# Shaping an antibody Fv against a Chitinophagia protein

The surface this antibody covers on its target, a carboxypeptidase regulatory-like domain-containing protein from Chitinophagia, is a mixture of loops and strands. It includes a loop bearing histidines and an aspartate, nonpolar patches of isoleucine and proline, and the C-terminal tail. All structures and binding outcomes described here are computed rather than measured.

Target sequence: MSIISKGIALLSMSAMLMFTACETVGGKGGNATLKVTPQHHGDNIDSCTIYIKYNVQDKPSTYDEQVKCVMENGKPVATFTNLNKGNYYVYGKGWDPGIEQEVEGGIPYTITEETTKEITVPVTETGH

Starting Fv: VH: QVQLQQSDAELVKPGASVKISCKASGYNFTKFKYHWAKQKPEQGLEWIGYIYLKKGTIKYNEKFKGKATLTADKSSSTAYMQLNSLTSEDSAVYFCKRDDLEHWGQGTTLTVSS VL: DIQMTQSPASLSVSVGETVTITCRASENIYNELAWYQQKQGKSPQLLVYAASRLADGVPSRFSGSGSGTQYSLKINSLQSEDFGSYYCQHLLKLPLTFGGGTRLEIK

Computed backbone of the complex, before any changes:
């Protein structure tokens, strides 16, 4: 009697965990593509590298993958492929020739669909 | 010394056009973005747009499309903003600034009166 | 467009007091925010960029803080040269809108 009751509860918990595991485990192995364009003061930053960290929403000390931006249709794009749905921190570091300074910045991002998504990462001056 | 020197105050009639200049000195003019802003008395600032000489791009606040035209002359190191079809609502102080946020022109007062 | 709501619109204070000015953005601006000081009849001067970083030459009695949609400029131990107007501006995406300004006056 008690084993059957715990089995039902365990099955219910397993189903809930399977839902959350499918939606919250960031990293490689999925079919999502994330295309990232860095911007400073509303203008694209052509010379930039984009970094991502899996499974975090706050700025990390290290990153799991980095991609240098390449020009696509007149804008700089870093493309990350084969991502799972889940949580990421997306960070850019580059050079803004319009102010002759290094720029950096990042945002949390959650992939909810296994499609191609385009996002902007805001970057700003690193120091003076 | 990085400097942005704007043209003198203007008094013009409604319906006219005016061209405000912003002359750069002390650095390589063509490497930077130049923004323009409007300030009416006792009111806040409004961003008008920018011109980015290195990329050859010009962007406008939708509010100012058709009102403002941004240009530049590389040989004189001067950015320009033309304001068309002037009304009393265009009376304001206009500033140019470099995209680094630290270097502003001194402002140009435009008065549109009949 | 991102709306910037700045408060208070004006403030009357004495030298030596501490002042806080706030800006609220209509959406997350990810610390892409600058603060400017403008003296009567002069152009704006940069105080703070990236929400919290002091521009070169700005006295340490000025500080910026905030995140998301809520940002503040604080002036500790106000000096006579600090009176004037203050503006925030978001720098996330076009148009790069300003707050309505705060006039800081001598009490």

Numbering is sequential along each chain. Binder residues are marked VH or VL, and unmarked residues belong to the target. Each variant is made from and compared with the template, the best design so far.

## The histidine loop and the edges of the site

VL L91D puts an aspartate in CDR-L3, where the leucine rests against target H41. Its predicted effect on binding is strongly unfavorable. No reliable bound arrangement emerges, so contacts cannot explain the loss, though burying a poorly paired charge is a plausible cost.

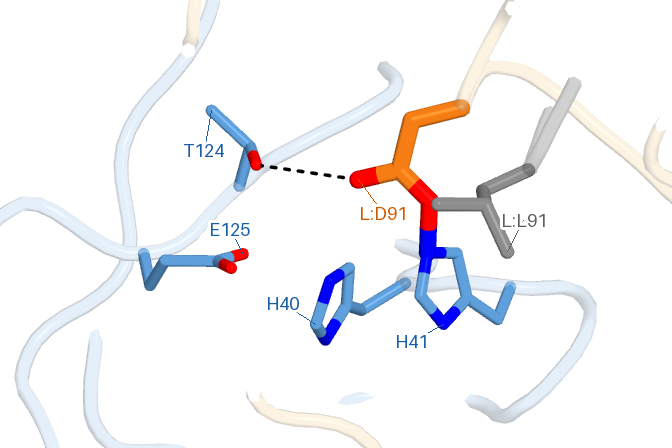
VL L91D is shown with the old side chain in gray, the new one in orange, and target H40, H41, T124 and E125 in blue. Dashes in these pictures mark polar contacts in a single prediction; the description keeps to bonds found in a majority of the models.

VL Y49Q replaces a framework tyrosine that lies against target E125 and H128 and hydrogen-bonds to the H128 backbone. This variant is predicted to bind more loosely. The glutamine holds no steady contact and the pose shifts, with VH K54 taking over from VH K31 in a salt bridge to E100. The ring probably helps seat the Fv against the tail.

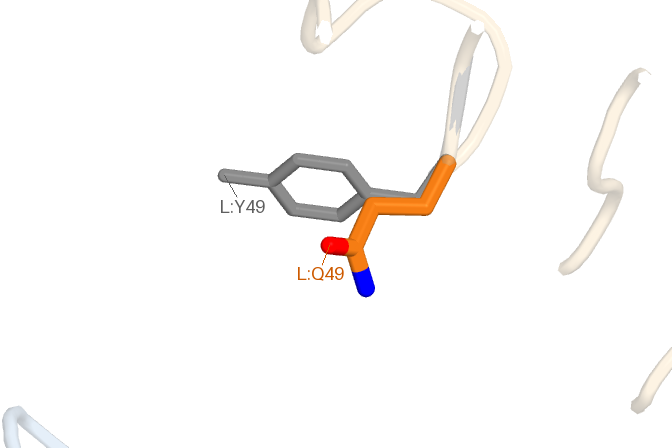
VL Y49Q is shown with the old binder laid onto the new pose and no target residue near enough to draw.

VH K31Y, in CDR-H1, exchanges the lysine paired with target E100 for a tyrosine. It seems to diminish modelled affinity sharply. The complex cannot be placed with confidence, so the lost charge pair is only a possible cause. The starting Fv remains the template.

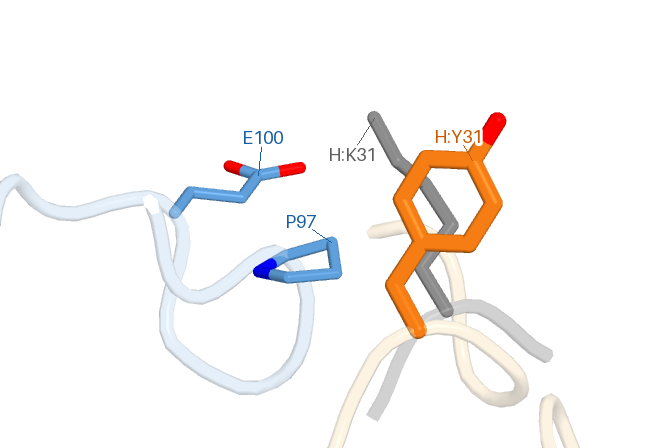
VH K31Y appears beside target P97 and E100.

## Around target P122

VL E32Y in CDR-L1 and VL L92F in CDR-L3 come together, replacing two residues that both touch target P122. What follows is a large enhancement of predicted binding, and the pair enters the template.

VL Y32 lies along P122, V123 and T124 and hydrogen-bonds to the backbones of G106 and P122, while VL F92 covers I107 and P122. Aromatic rings likely suit this patch because they cover nonpolar surface, and a tyrosine hydroxyl can also satisfy exposed backbone. Neither replacement is tested alone, so the credit belongs to the pair.

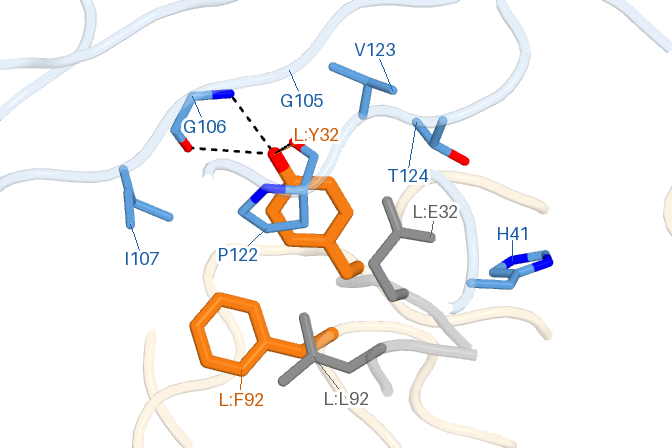
VL E32Y and VL L92F are shown with target residues including G106, I107, P122, V123 and T124.

VH F32Y adds a hydroxyl to a CDR-H1 ring touching target I99 and E100, while VL Y32G removes the tyrosine side chain beside P122. The computed result is a large loss relative to the template, with no dependable pose. Losing the VL ring is a likely cause, but the VH replacement may also contribute.

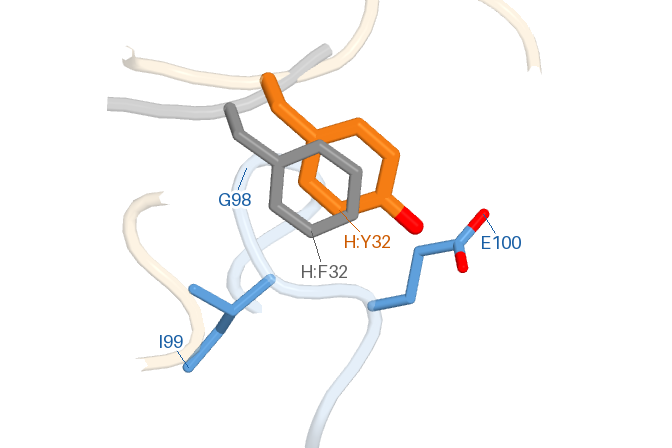
VH F32Y is drawn with target G98, I99 and E100.

## The VH side of the histidine loop

VH D100F places a phenylalanine in CDR-H3, where the aspartate touches target I99 and bonds through its backbone to H128. The predicted effect is strongly unfavorable. The new residue keeps those contacts and adds packing against H40, E125 and H128, but VH K33 loses a salt bridge to D96 and VH F32 leaves E100. In this template, the disturbance to neighbors may outweigh the added surface.

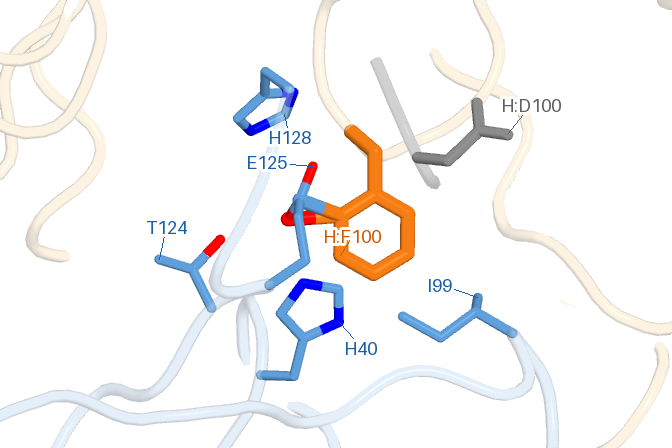
VH D100F is shown among target H40, I99, T124, E125 and H128.

VH H35T shortens a CDR-H1 residue that only grazes target H41. The variant is predicted to bind more tightly and becomes the template. The threonine has no steady target contact, but VH K33 gains a hydrogen bond to H40, VH Y50 meets H41, and VH L101 meets H128. VH D99 gives up contacts with H40 and I99 but also escapes the like charge of D96. The benefit therefore looks indirect, with a smaller side chain letting its neighbors settle differently.

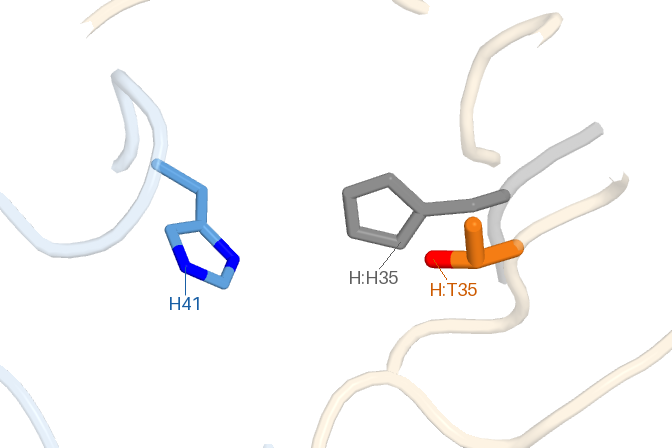
VH H35T appears next to target H41.

## CDR-L1 and CDR-L2

VL Y30F removes the hydroxyl from a CDR-L1 tyrosine lying on target I107 and P108. It seems to leave predicted affinity intact and is not carried forward. Phenylalanine keeps both contacts, which suggests that the ring is sufficient.

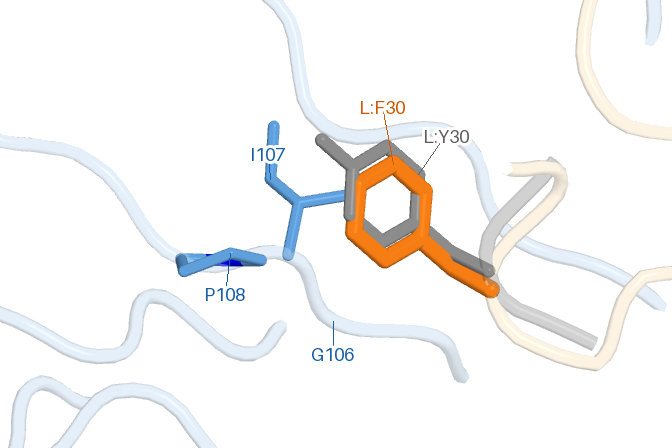
VL Y30F is drawn with target G106, I107 and P108.

VL S52D adds a negative charge at a CDR-L2 position with no lasting target contact. No net effect on computed binding follows, and the serine stays. The aspartate also makes no steady contact, probably because it sits too far away.

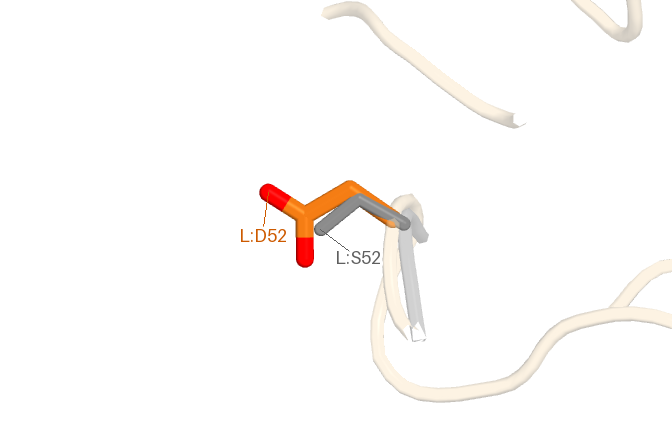
VL S52D is shown with no target residue close enough to draw.

## CDR-H3 and CDR-L3

VH D100F returns on the template carrying VH T35, where the aspartate touches only target I99. The predicted result is parity, and the template is unchanged. The phenylalanine meets H40, H41 and E125, while VH D99 trades H41 for I99 and Q101, so gains and losses may cancel. Only VH H35T separates this background from the earlier one, showing how one residue can alter the cost of another.

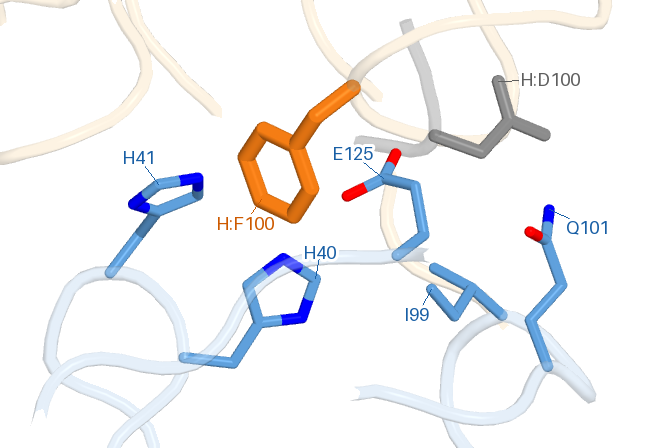
VH D100F is shown among target H40, H41, I99, Q101 and E125.

VL L91I reshapes the CDR-L3 leucine, which now only brushes target H41. Its predicted effect is about null, so the leucine stays. Isoleucine reaches T124 while VL Y32 loses V123, plausibly an even exchange.

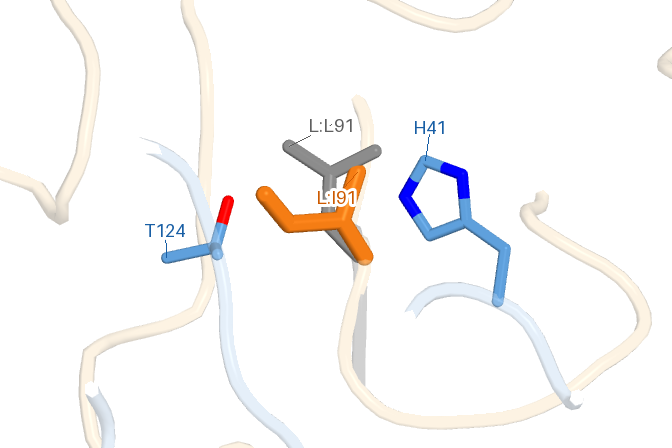
VL L91I appears with target H41 and T124.

VL L94N puts an amide in place of another CDR-L3 leucine resting on target H41. The variant is expected to bind much like the template and is not adopted. Asparagine hydrogen-bonds to the H41 backbone, which may make up for the lost packing.

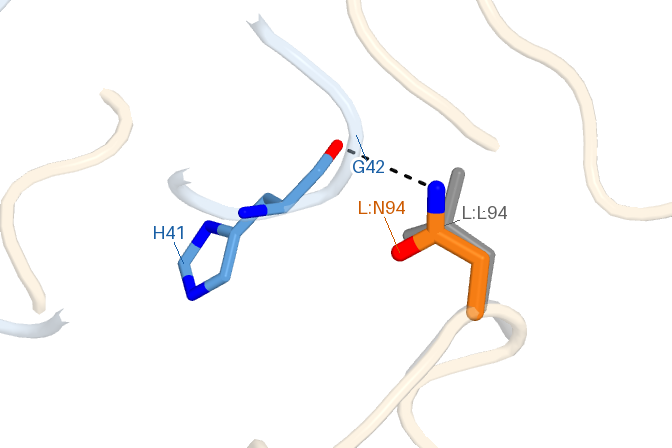
VL L94N is drawn beside target H41 and G42.

## CDR-H2 and target D43

VH K55Y replaces a CDR-H2 lysine that lies against target D43, forms a salt bridge with it, and hydrogen-bonds to the N44 backbone. It seems to diminish predicted affinity greatly. Tyrosine keeps none of these contacts, presumably because a rigid, neutral ring cannot stand in for a flexible cation.

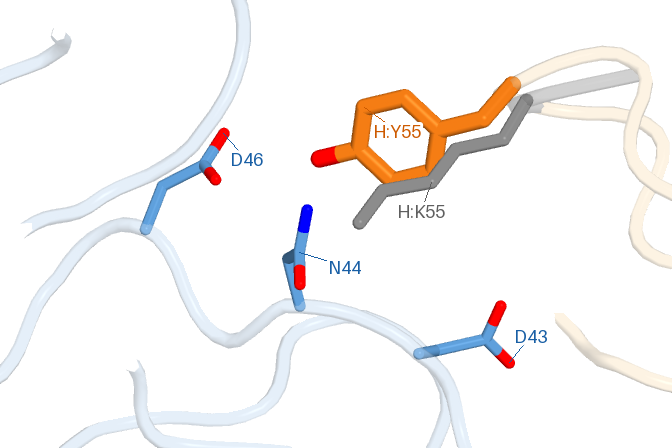
VH K55Y is shown with target D43, N44 and D46.

VH K55N changes the same lysine, together with VL L96G, which removes a CDR-L3 side chain touching target H41. Severe impairment of modelled binding follows. Neither new residue holds a contact with the target. The result fits a need for the lysine, although the missing leucine could matter as well.

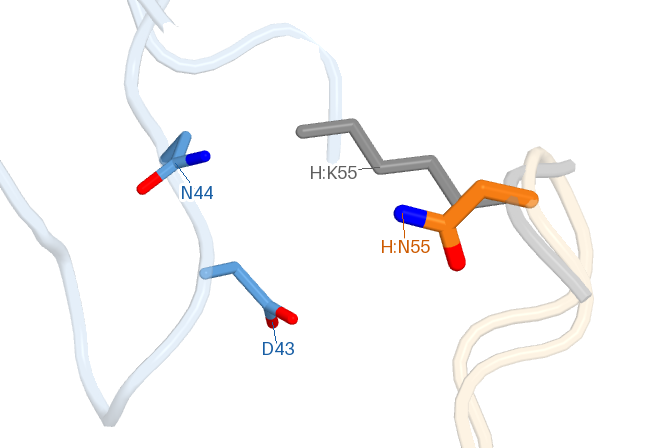
VH K55N appears beside target D43 and N44.

VH Y52L replaces a CDR-H2 ring that lies against target D43 and G98. Computed binding is roughly level with the template, which stays as it is. Leucine only skims D43, so the ring's contacts appear to contribute little.

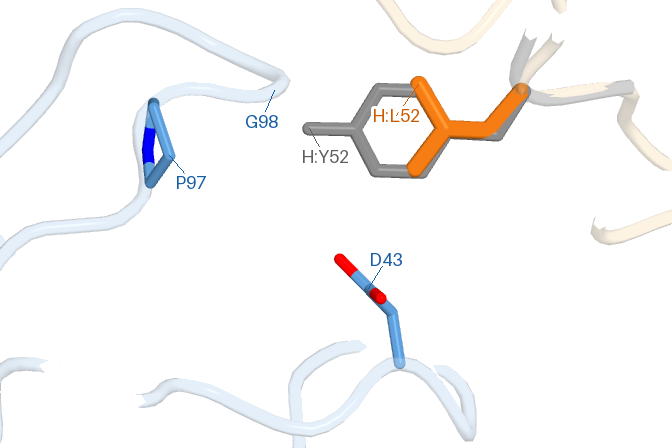
VH Y52L is drawn with target D43, P97 and G98.

## Between target H41 and T124

VL L91D is made on the current template, where the leucine has only a glancing contact with target H41. Its predicted effect is favorable, and the replacement is kept. The aspartate sits against H41 and hydrogen-bonds to both H41 and T124. Elsewhere, VH K33 and VL Y49 lose hydrogen bonds to H40 and H128 respectively, and VH D100 comes near the like charge of E125.

The same replacement fares very poorly in the starting Fv. The intervening replacements probably position the carboxylate where hydrogen bonds can repay the cost of shedding water, though no variant shows which of them is responsible.

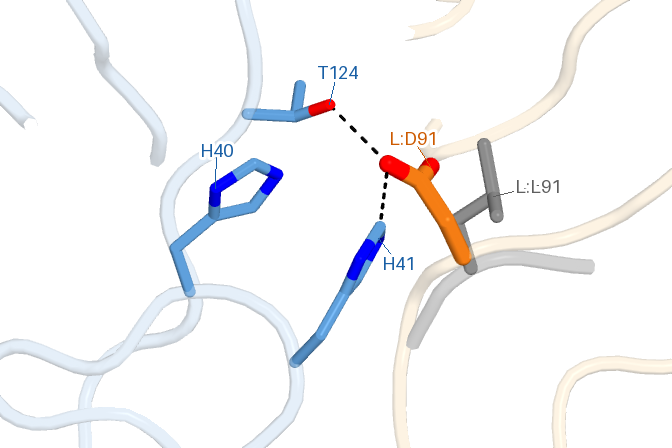
VL L91D is shown with target H40, H41 and T124.

## The whole interface

The best design carries VH H35T with VL E32Y, VL L91D and VL L92F. It is predicted to bind far better than the starting Fv, and its interface is modelled with confidence.

Final Fv: VH: QVQLQQSDAELVKPGASVKISCKASGYNFTKFKYTWAKQKPEQGLEWIGYIYLKKGTIKYNEKFKGKATLTADKSSSTAYMQLNSLTSEDSAVYFCKRDDLEHWGQGTTLTVSS VL: DIQMTQSPASLSVSVGETVTITCRASENIYNYLAWYQQKQGKSPQLLVYAASRLADGVPSRFSGSGSGTQYSLKINSLQSEDFGSYYCQHDFKLPLTFGGGTRLEIK

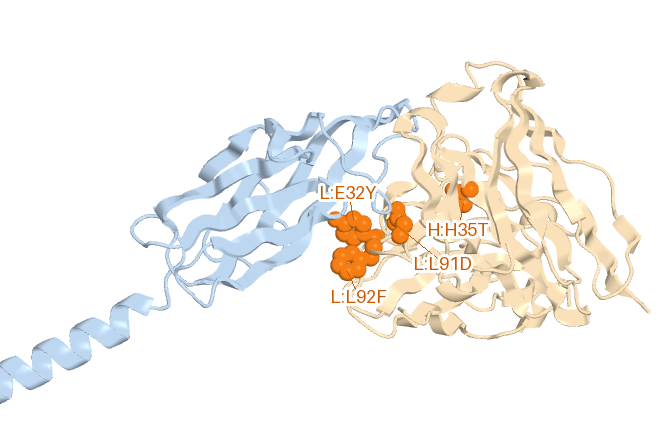
The final complex shows the target in pale blue, the binder in pale orange, and side chains that differ from the start as orange spheres.

The predictions favor aromatic cover for the target's I107 and P122 patch, supplied jointly by VL Y32 and VL F92, with either tyrosine or phenylalanine at VL 30. They also favor a lysine at VH 55 facing target D43 and a tyrosine at VL 49 against the tail. Around target H41, they prefer the small threonine at VH 35 and, once the other replacements are present, a hydrogen-bonding aspartate at VL 91. Positions VH 52, VL 52 and VL 94 tolerate the alternatives tried.

The predictions argue against tyrosine in place of VH K31 or VH K55, and against glutamine at VL 49. Glycine at VL 32 or VL 96 is suspect, although each is seen only alongside another replacement. Phenylalanine at VH 100 is neutral at best despite its added contacts. At both VH 100 and VL 91, the predicted value of a side chain depends on the template around it.